Student: The target is ribonuclease VapC from the Terrabacteria group.

Target sequence: MTDAQQAPTAFVDASAIVALVDRNDRSHDAAVAAYRGLQEAGYRLFTTNLVLAEVVQLLNDGTGAEVARQFLRDQHLAVYHATEEDEARAVAMVMTSRSTRGLSYTDAVSLVVMEKLGVADAFVVDTTFLAEAN

Starting binder sequence: MEKKKIRFFIGPDEEGNPELYVQNPSEEQLYSFVERLLKNDYFRGVALKLLKAYEAGEKDIQIVN

Modelled complex:
């Protein structure tokens, strides 16, 4: 029998984290139900340090600094810290993405990390990430 | 195939119902994904619909409740 290292893994996008954290988000209840469902299905959930930075900025700009501070105090997601190599690959991806204006550096890093880790599953609340991943 | 990466996107729709989006999976990837989600009440219904759509020949599949 294999250990927890064989459990399915999903990347958690900033849109999903904001929905989970901000109870006033219109998708909050749905995000919580889906998150619980993934946990019950045995998923390991992770995000990146850059996504965390984006979440904090979004919360500061939208919901408020107090919610952002609460998130930092309480968040328990596994965090993958992007390496210099990951960042270099993400920069290259941004530079070659001339057909789209919208590929953010954070999204590029997410895609690089997912590829590096062999992770094909993403928990999202907003389908914008799907368009950029193609 | 080389133009799109195979991806499994999981989340709620605007009404809070489960939604799955799948891009051109291999058979092994699809069945593994469905098997994981069948264990969970929230996703079970859409996982079964996904399986039926795939077996009917669809390749880029979006399932909403």
């Amino acid at each position: 029998m294999t250990d927890a290292q064989q459990a399915p893994t999903a990347f958690v996008d900033a849109s999903a984290i904001v929905a989970l954290v901000d109870r006033n988000d219109r998708s909050h209840d749905a995000a919580v139900a889906a998150y619980r469902g993934l946990q019950e299905a045995g998923y390991r959930l992770f995000t990146t340090n850059l996504v965390l930075a984006e979440v904090v900025q979004l919360l500061n700009d939208g919901t408020g600094a107090e919610v952002a501070r609460q998130f930092l105090r309480d968040q328990h997601l596994a965090v993958y810290h992007a390496t210099e190599e990951d960042e270099a690959r993400a920069v290259a991806m941004v530079m070659t993405s001339r057909s789209t204006r919208g590929l953010s550096y954070t999204d590029a890093v997410s895609l690089v990390v997912m590829e590096k880790l062999g992770v094909a599953d993403a928990f999202v609340v907003d389908t914008t990430f799907l368009a950029e991943a193609n | 195939m080389e133009k799109k990466k195979i991806r499994f996107f999981i989340g709620p729709d605007e009404e809070g119902n489960p939604e799955l989006y799948v891009q051109n999976p291999s058979e092994e990837q699809l069945y593994s994904f469905v098997e994981r989600l069948l264990k969970n009440d929230y996703f079970r219904g859409v996982a079964l619909k996904l399986l039926k759509a795939y077996e009917a020949g669809e390749k880029d599949i979006q399932i909403v409740n």

Tutor: All the structures and outcomes we discuss are computed predictions, and none is a laboratory measurement.

Student: What does F43L do in the binder's second helix?

Tutor: It ranks lower, so the starting design remains the running best. Neither version is placed reliably on the target, so contacts cannot explain why trading an aromatic ring for a smaller, branched side chain hurts.

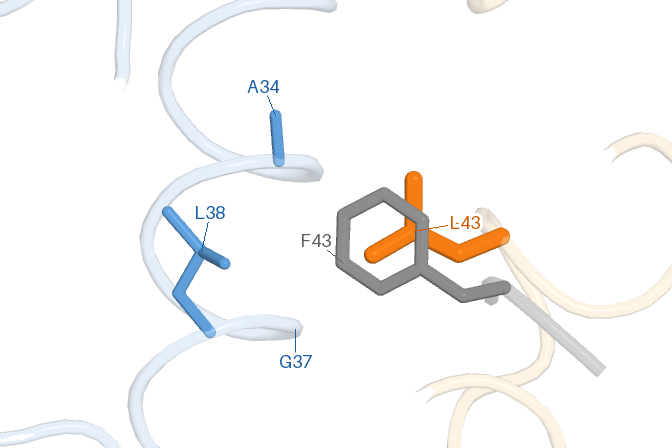
F43L is shown near target Ala34, Gly37 and Leu38, with the old side chain gray, the new one orange and target residues blue. Throughout, dashed lines are the polar contacts of just the one model drawn; the text follows the consensus of the predictions, so the two can differ.

Student: How about P12V in the first strand, together with Y42F in the second helix?

Tutor: This variant is predicted to bind better and becomes the running best. The binder now has a definite position. Its Val12 rests against target Ala30 and Val125 and makes a backbone hydrogen bond with target Asp126, while its Phe42 covers target Ala33 and Ala34. Valine supplies the backbone NH that proline lacks, and losing the tyrosine hydroxyl may suit the nonpolar alanines, but neither edit can be credited alone.

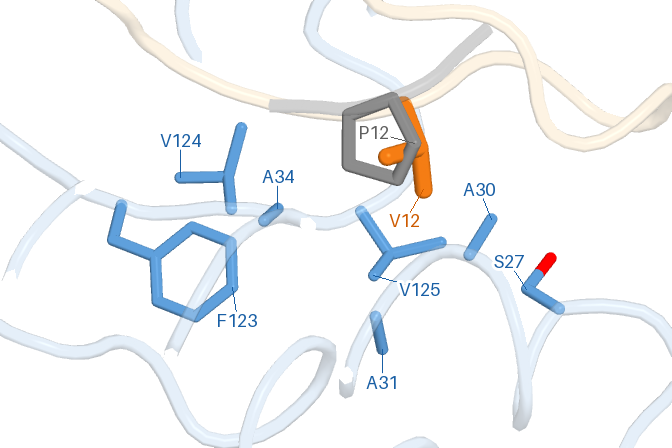
P12V is shown with target residues including Ala30, Ala34, Phe123 and Val125.

Student: What if that new phenylalanine becomes histidine, F42H?

Tutor: The result is a poorer predicted binder. Binder Phe42 lies on target Ala33 and Ala34, whereas the histidine variant has no dependable placement. A polar ring is probably a poor partner for those methyl groups.

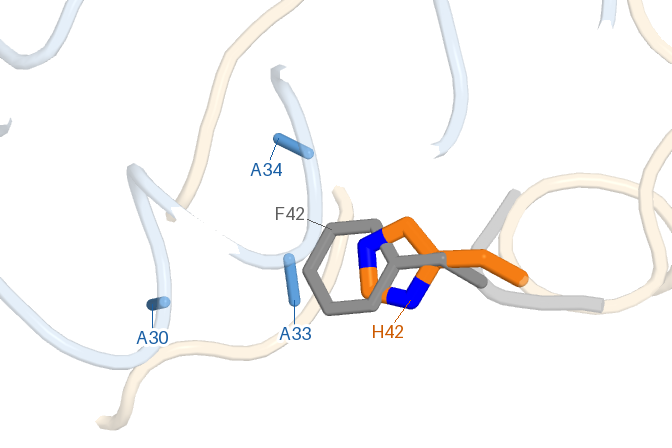
F42H is shown beside target Ala30, Ala33 and Ala34.

Student: And reversing a charge in the first strand with R7D?

Tutor: The modelled interface deteriorates. Binder Arg7 makes a backbone hydrogen bond with target Ala120, which aspartate only grazes, although binder Phe9 gains contact with target Phe129. Aspartate is generally a poor strand former and may loosen the pairing here.

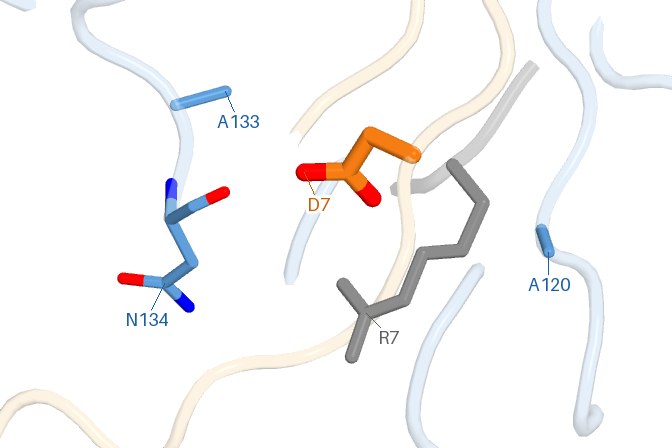
R7D appears with target Ala120, Ala133 and Asn134.

Student: Does V12I, one carbon larger, make a difference?

Tutor: It ranks about the same, so valine stays. Binder Val12 touches target Ala30 and Val125 and bonds to the Asp126 backbone. Isoleucine instead meets target Ala30, Ala31, Ala34 and Phe123, apparently an even exchange between two nonpolar, branched residues.

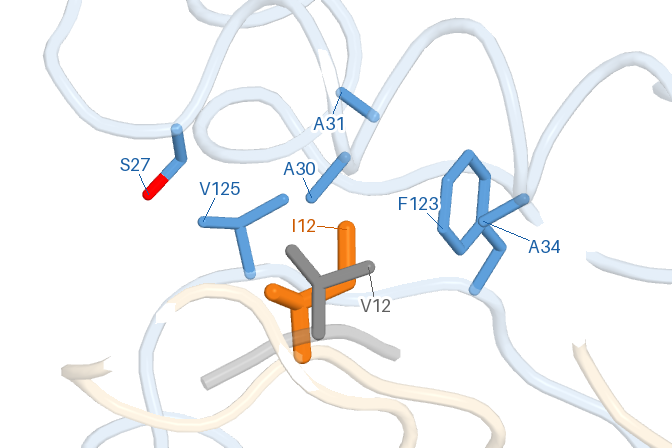
V12I is drawn among target Ala30, Ala31, Ala34, Phe123 and Val125.

Student: What about I10F, on the same strand?

Tutor: It is predicted to bind worse. Binder Ile10 pairs its backbone with target Ala122 and Val124, and its side chain reaches target Leu38 and Tyr43. With phenylalanine the binder's placement becomes uncertain, suggesting that the ring is too bulky for this space.

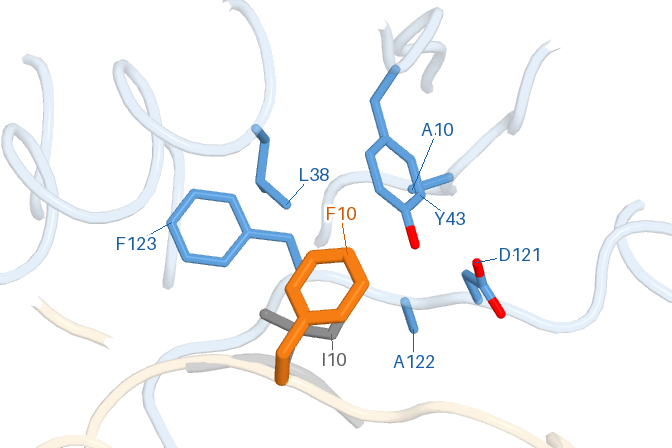
I10F is shown with target Leu38, Tyr43, Ala122 and Phe123.

Student: What happens with I6G, in the loop before that strand?

Tutor: The modelled interface improves greatly, and this becomes the running best. Binder Ile6 leans on target Leu111 and Met114, while glycine just brushes target Ala120. Elsewhere, binder Tyr21 gains contact with target Thr127. These contacts hardly explain so large a gain, though a more flexible loop might let the strand settle more comfortably.

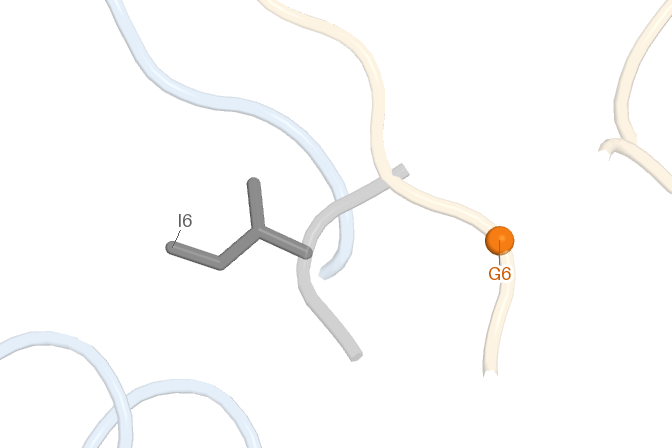
I6G is shown with the old binder laid onto the new pose and no target residue close enough to draw.

Student: How does E19V fare in the second strand?

Tutor: Predicted binding is essentially unchanged, and the edit is not kept. Binder Glu19 hydrogen-bonds to target Thr127 but sits near the like charge of target Asp126. Valine gives up both the bonding and the repulsion, which may cancel out. Binder Tyr21 also leaves target Thr127 and Ala131, while binder Phe9 and Gln23 pick up target Phe129 and Asn134, respectively.

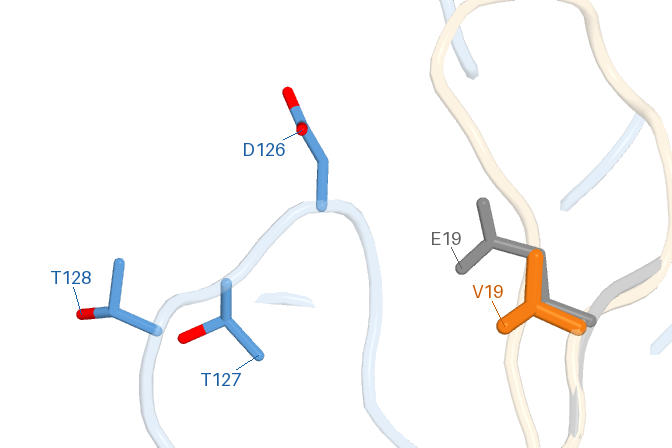
E19V appears beside target Asp126, Thr127 and Thr128.

Student: Suppose the first strand takes both F8K and F9K?

Tutor: That variant ranks far lower. Binder Lys8 keeps the backbone bonds to target Ala120 and Ala122 and adds a salt bridge to target Asp121. However, binder Phe9 spans target Ala122, Val124 and Leu130, and lysine retains only Leu130. Losing that nonpolar cover is a plausible cause, though the two edits are not separated.

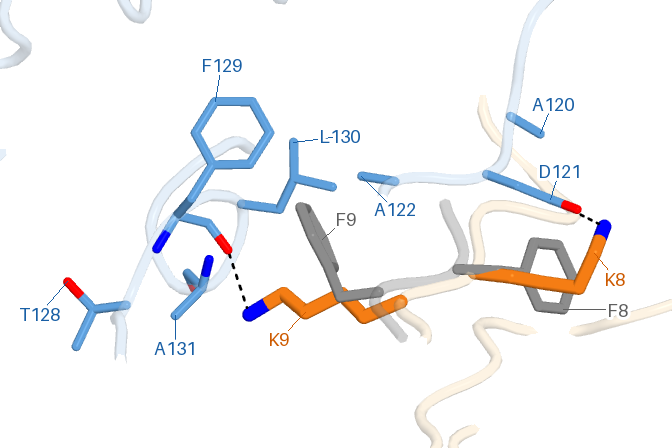
F8K and F9K are shown with target residues including Asp121, Ala122, Phe129 and Leu130.

Student: And K5M in the loop, combined with R7N in the first strand?

Tutor: The pair is predicted to bind much worse. Binder Lys5 only skims target Glu115, whereas methionine settles on target Gly118 and Ala120. Binder Arg7 lightly touches target Leu111 and Ala120, and asparagine keeps just the latter. These shifts do not explain the drop. Removing positive charges near the target's acidic Glu115 and Asp121 is one possibility.

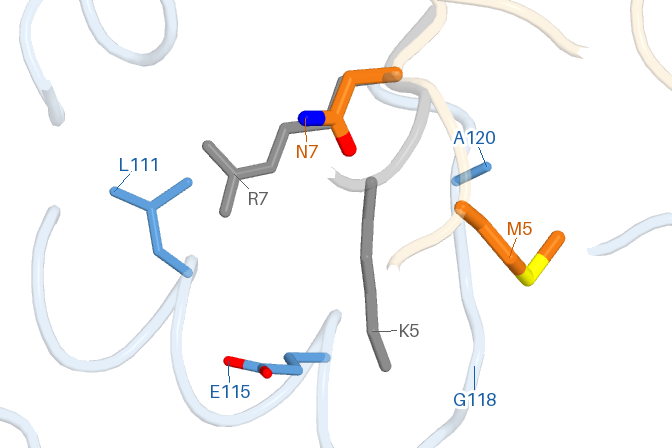
K5M and R7N are drawn with target Leu111, Glu115, Gly118 and Ala120.

Student: What does L20S do in the second strand?

Tutor: It makes a far poorer predicted binder. Both leucine and serine scarcely reach target Thr127, and binder Glu14 even gains a hydrogen bond to target Arg26, so the contacts offer no explanation. The leucine may support the binder's own fold in a way that a small polar residue cannot.

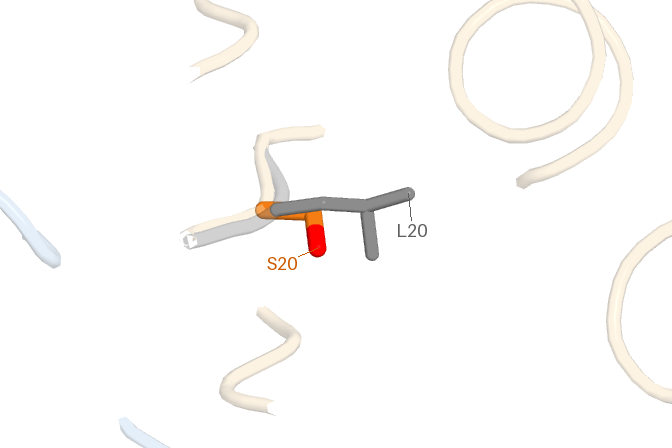
L20S is shown with no target residue near enough to draw.

Student: What about adding a side chain in the first strand with G11S?

Tutor: This ranks far higher and is carried forward as the running best. Binder Gly11 makes only glancing contact with target Val124 and Thr127. Serine nestles against target Val124 and hydrogen-bonds to the backbones of Val124 and Val125. Binder Arg7 also engages target Ala133, and binder Phe9 reaches target Phe129, while binder Glu19 and Tyr21 lose contacts around target Thr127. A small hydroxyl seems well suited to the backbone groups exposed where the target's strand ends.

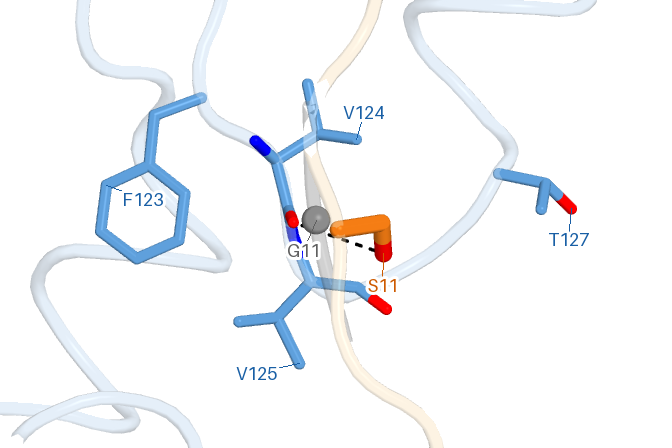
G11S appears with target Phe123, Val124, Val125 and Thr127.

Student: And D13V, further along that strand?

Tutor: It is predicted to bind worse. Either residue sits at the fringe of target Ser27 and Ala30, so the local contacts give no reason. The effect may be indirect, since binder Ile10 loses target Leu38, although binder Lys4 gains a bond to the backbone of target Asn134.

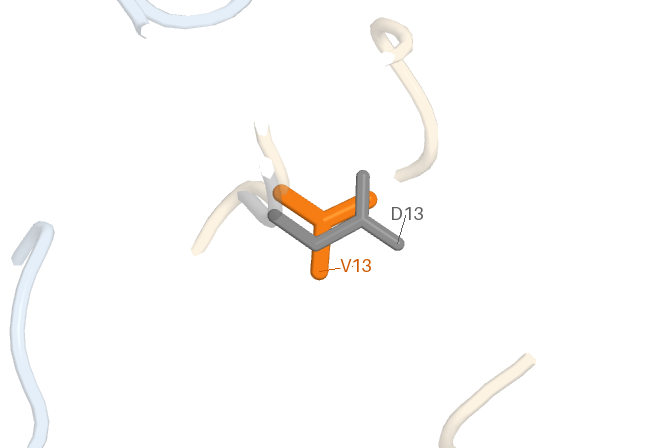
D13V is shown with no target residue within drawing distance.

Student: How do F9M and N40W do together?

Tutor: The modelled interface deteriorates sharply. Binder Phe9 fits among target Ala122, Phe129, Leu130 and Ala133, but methionine touches only Leu130. In the loop between the binder's helices, tryptophan gives up Asn40's hydrogen bond to target Glu40 and adds contact with target Ala34 and Leu38. Binder Arg7 and Ser11 lose contacts too. The missing ring at position 9 may matter, but either edit could be responsible.

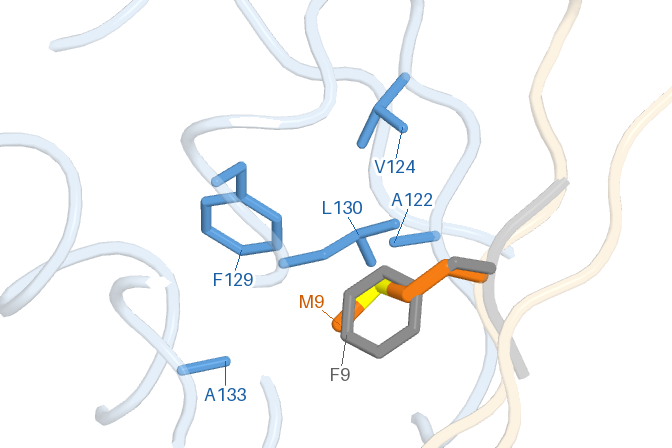
F9M is drawn among target Ala122, Val124, Phe129, Leu130 and Ala133.

Student: What about E28V in the first helix, paired with N40E?

Tutor: The ranking hardly moves, and neither edit is kept. Binder Glu28 only grazes target Met1, and valine has no lasting contact. At binder position 40, glutamate lies against target Glu40 and Ala41, replacing a hydrogen bond with a like-charge approach. Binder Gln23 also loses its bond to target Asn134. Both edited sites look tolerant, unless their effects offset each other.

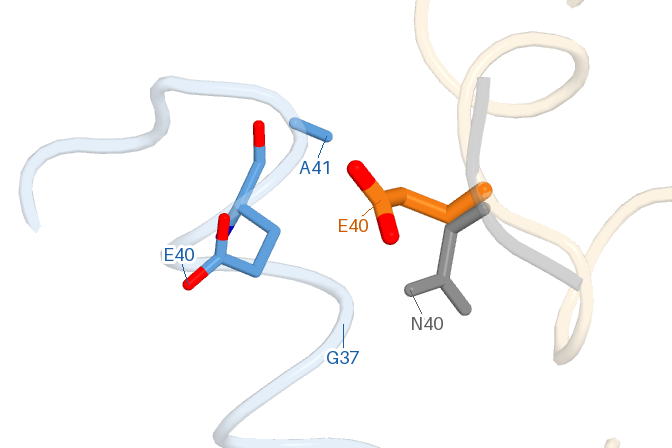
N40E is shown beside target Gly37, Glu40 and Ala41.

Student: What does F43Y do in the second helix?

Tutor: It is predicted to bind about as well, so phenylalanine stays. Both rings lie over target Ala34, Gly37 and Leu38. Tyrosine adds a hydrogen bond to the target's Ala34 backbone, while binder Ser11 and Gln23 lose bonds. Since leucine ranks lower here in the starting design, a flat aromatic ring may be what this helix surface favors.

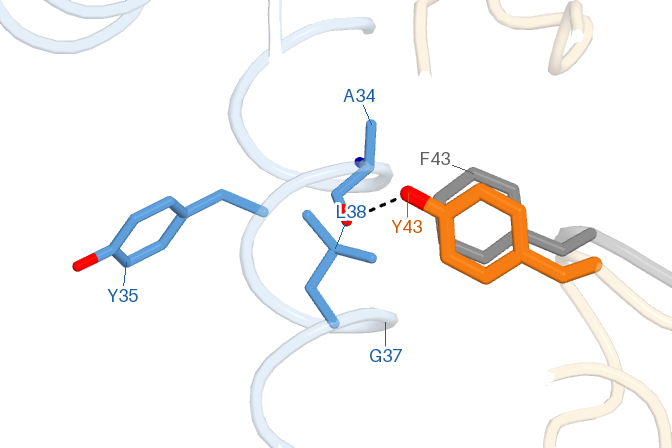
F43Y appears with target Ala34, Tyr35, Gly37 and Leu38.

Student: And L37Q, in the first helix?

Tutor: That gives a poorer predicted binder. Binder Leu37 is only just in reach of target Leu38 and Tyr43, and glutamine forms a hydrogen bond with that tyrosine. Despite some added packing nearby, binder Ser11, Glu14 and Asn40 lose contacts with target Val125, Arg26 and Glu40, respectively. A polar residue here may disturb how the helix sits.

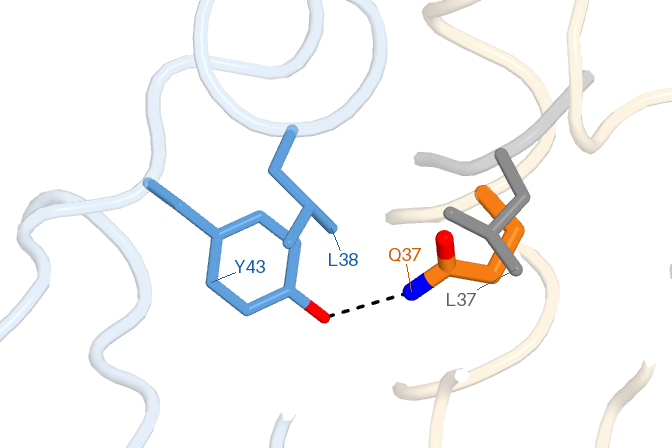
L37Q is drawn next to target Leu38 and Tyr43.

Student: How does the binder respond to K5P in the loop before the first strand?

Tutor: It ranks level with the running best and is not kept. Binder Lys5's faint contact with target Glu115 disappears, and binder Gln23 touches target Asn134 without its hydrogen bond. The lysine's charge therefore seems dispensable by itself.

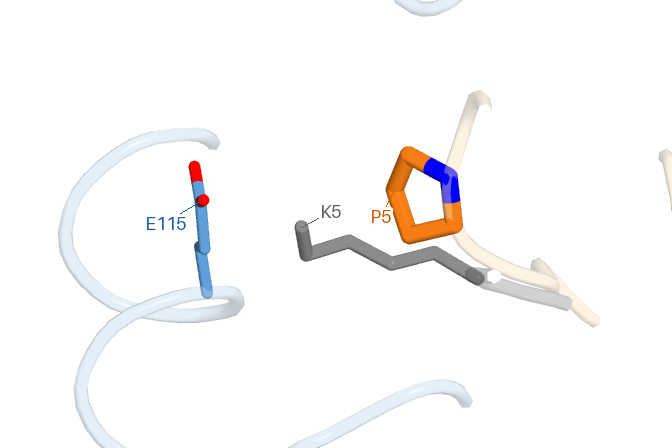
K5P is shown near target Glu115.

Student: What about shrinking a first-strand side chain with I10A?

Tutor: The modelled interface holds steady, and isoleucine stays. Alanine keeps the contact with target Leu38 and the backbone bonds to target Ala122 and Val124. Taken with I10F, this suggests that the position needs strand pairing and a side chain small enough to fit.

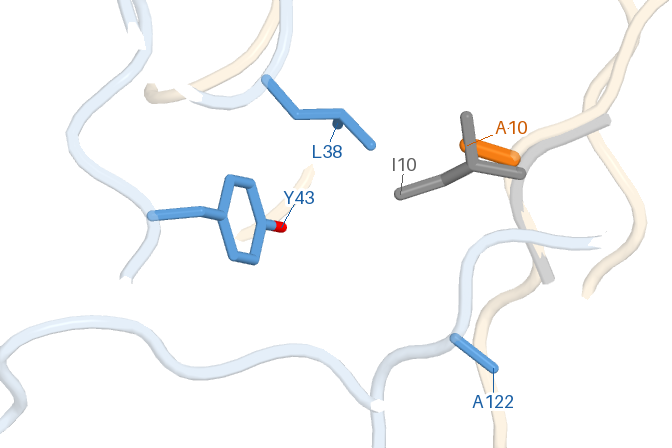
I10A appears with target Leu38, Tyr43 and Ala122.

Student: Which design is the overall best?

Tutor: The one carrying I6G, G11S, P12V and Y42F. It is predicted to bind far better than the start, with a confidently modelled interface.

Its sequence: MEKKKGRFFISVDEEGNPELYVQNPSEEQLYSFVERLLKNDFFRGVALKLLKAYEAGEKDIQIVN

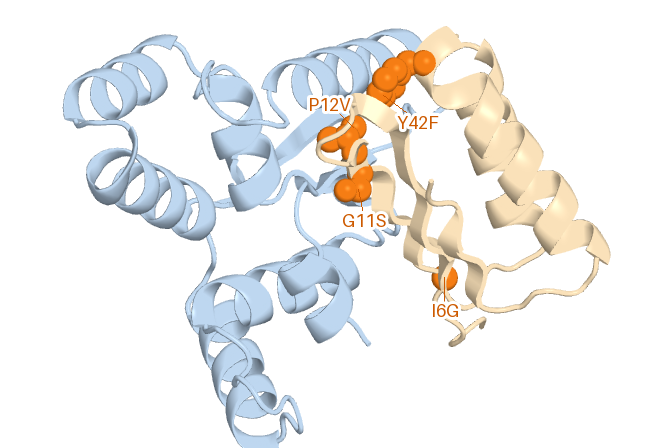
The whole complex shows the target in pale blue and the binder in pale orange, with side chains that differ from the start as orange spheres.

Student: So what does this target want from a binder?

Tutor: The predictions favor a binder strand that pairs through positions 8 and 10 with the target's backbone from Ala120 to Val124. Along the binder they favor glycine at 6, arginine at 7, probably phenylalanine at 9, a modest nonpolar residue at 10, serine at 11, and valine or isoleucine at 12. They also favor aromatic rings at binder positions 42 and 43, against the target helix from Ala33 to Leu38. Salt bridges from binder Glu14 to target Arg26 and from binder Arg36 to target Asp121 complete the model, though no variant tests them.

They disfavor a bulky ring at binder position 10, histidine at 42, leucine at 43, aspartate at 7 and valine at 13. They also argue against polar replacements for binder Leu20 and Leu37, even though those leucines hardly meet the target.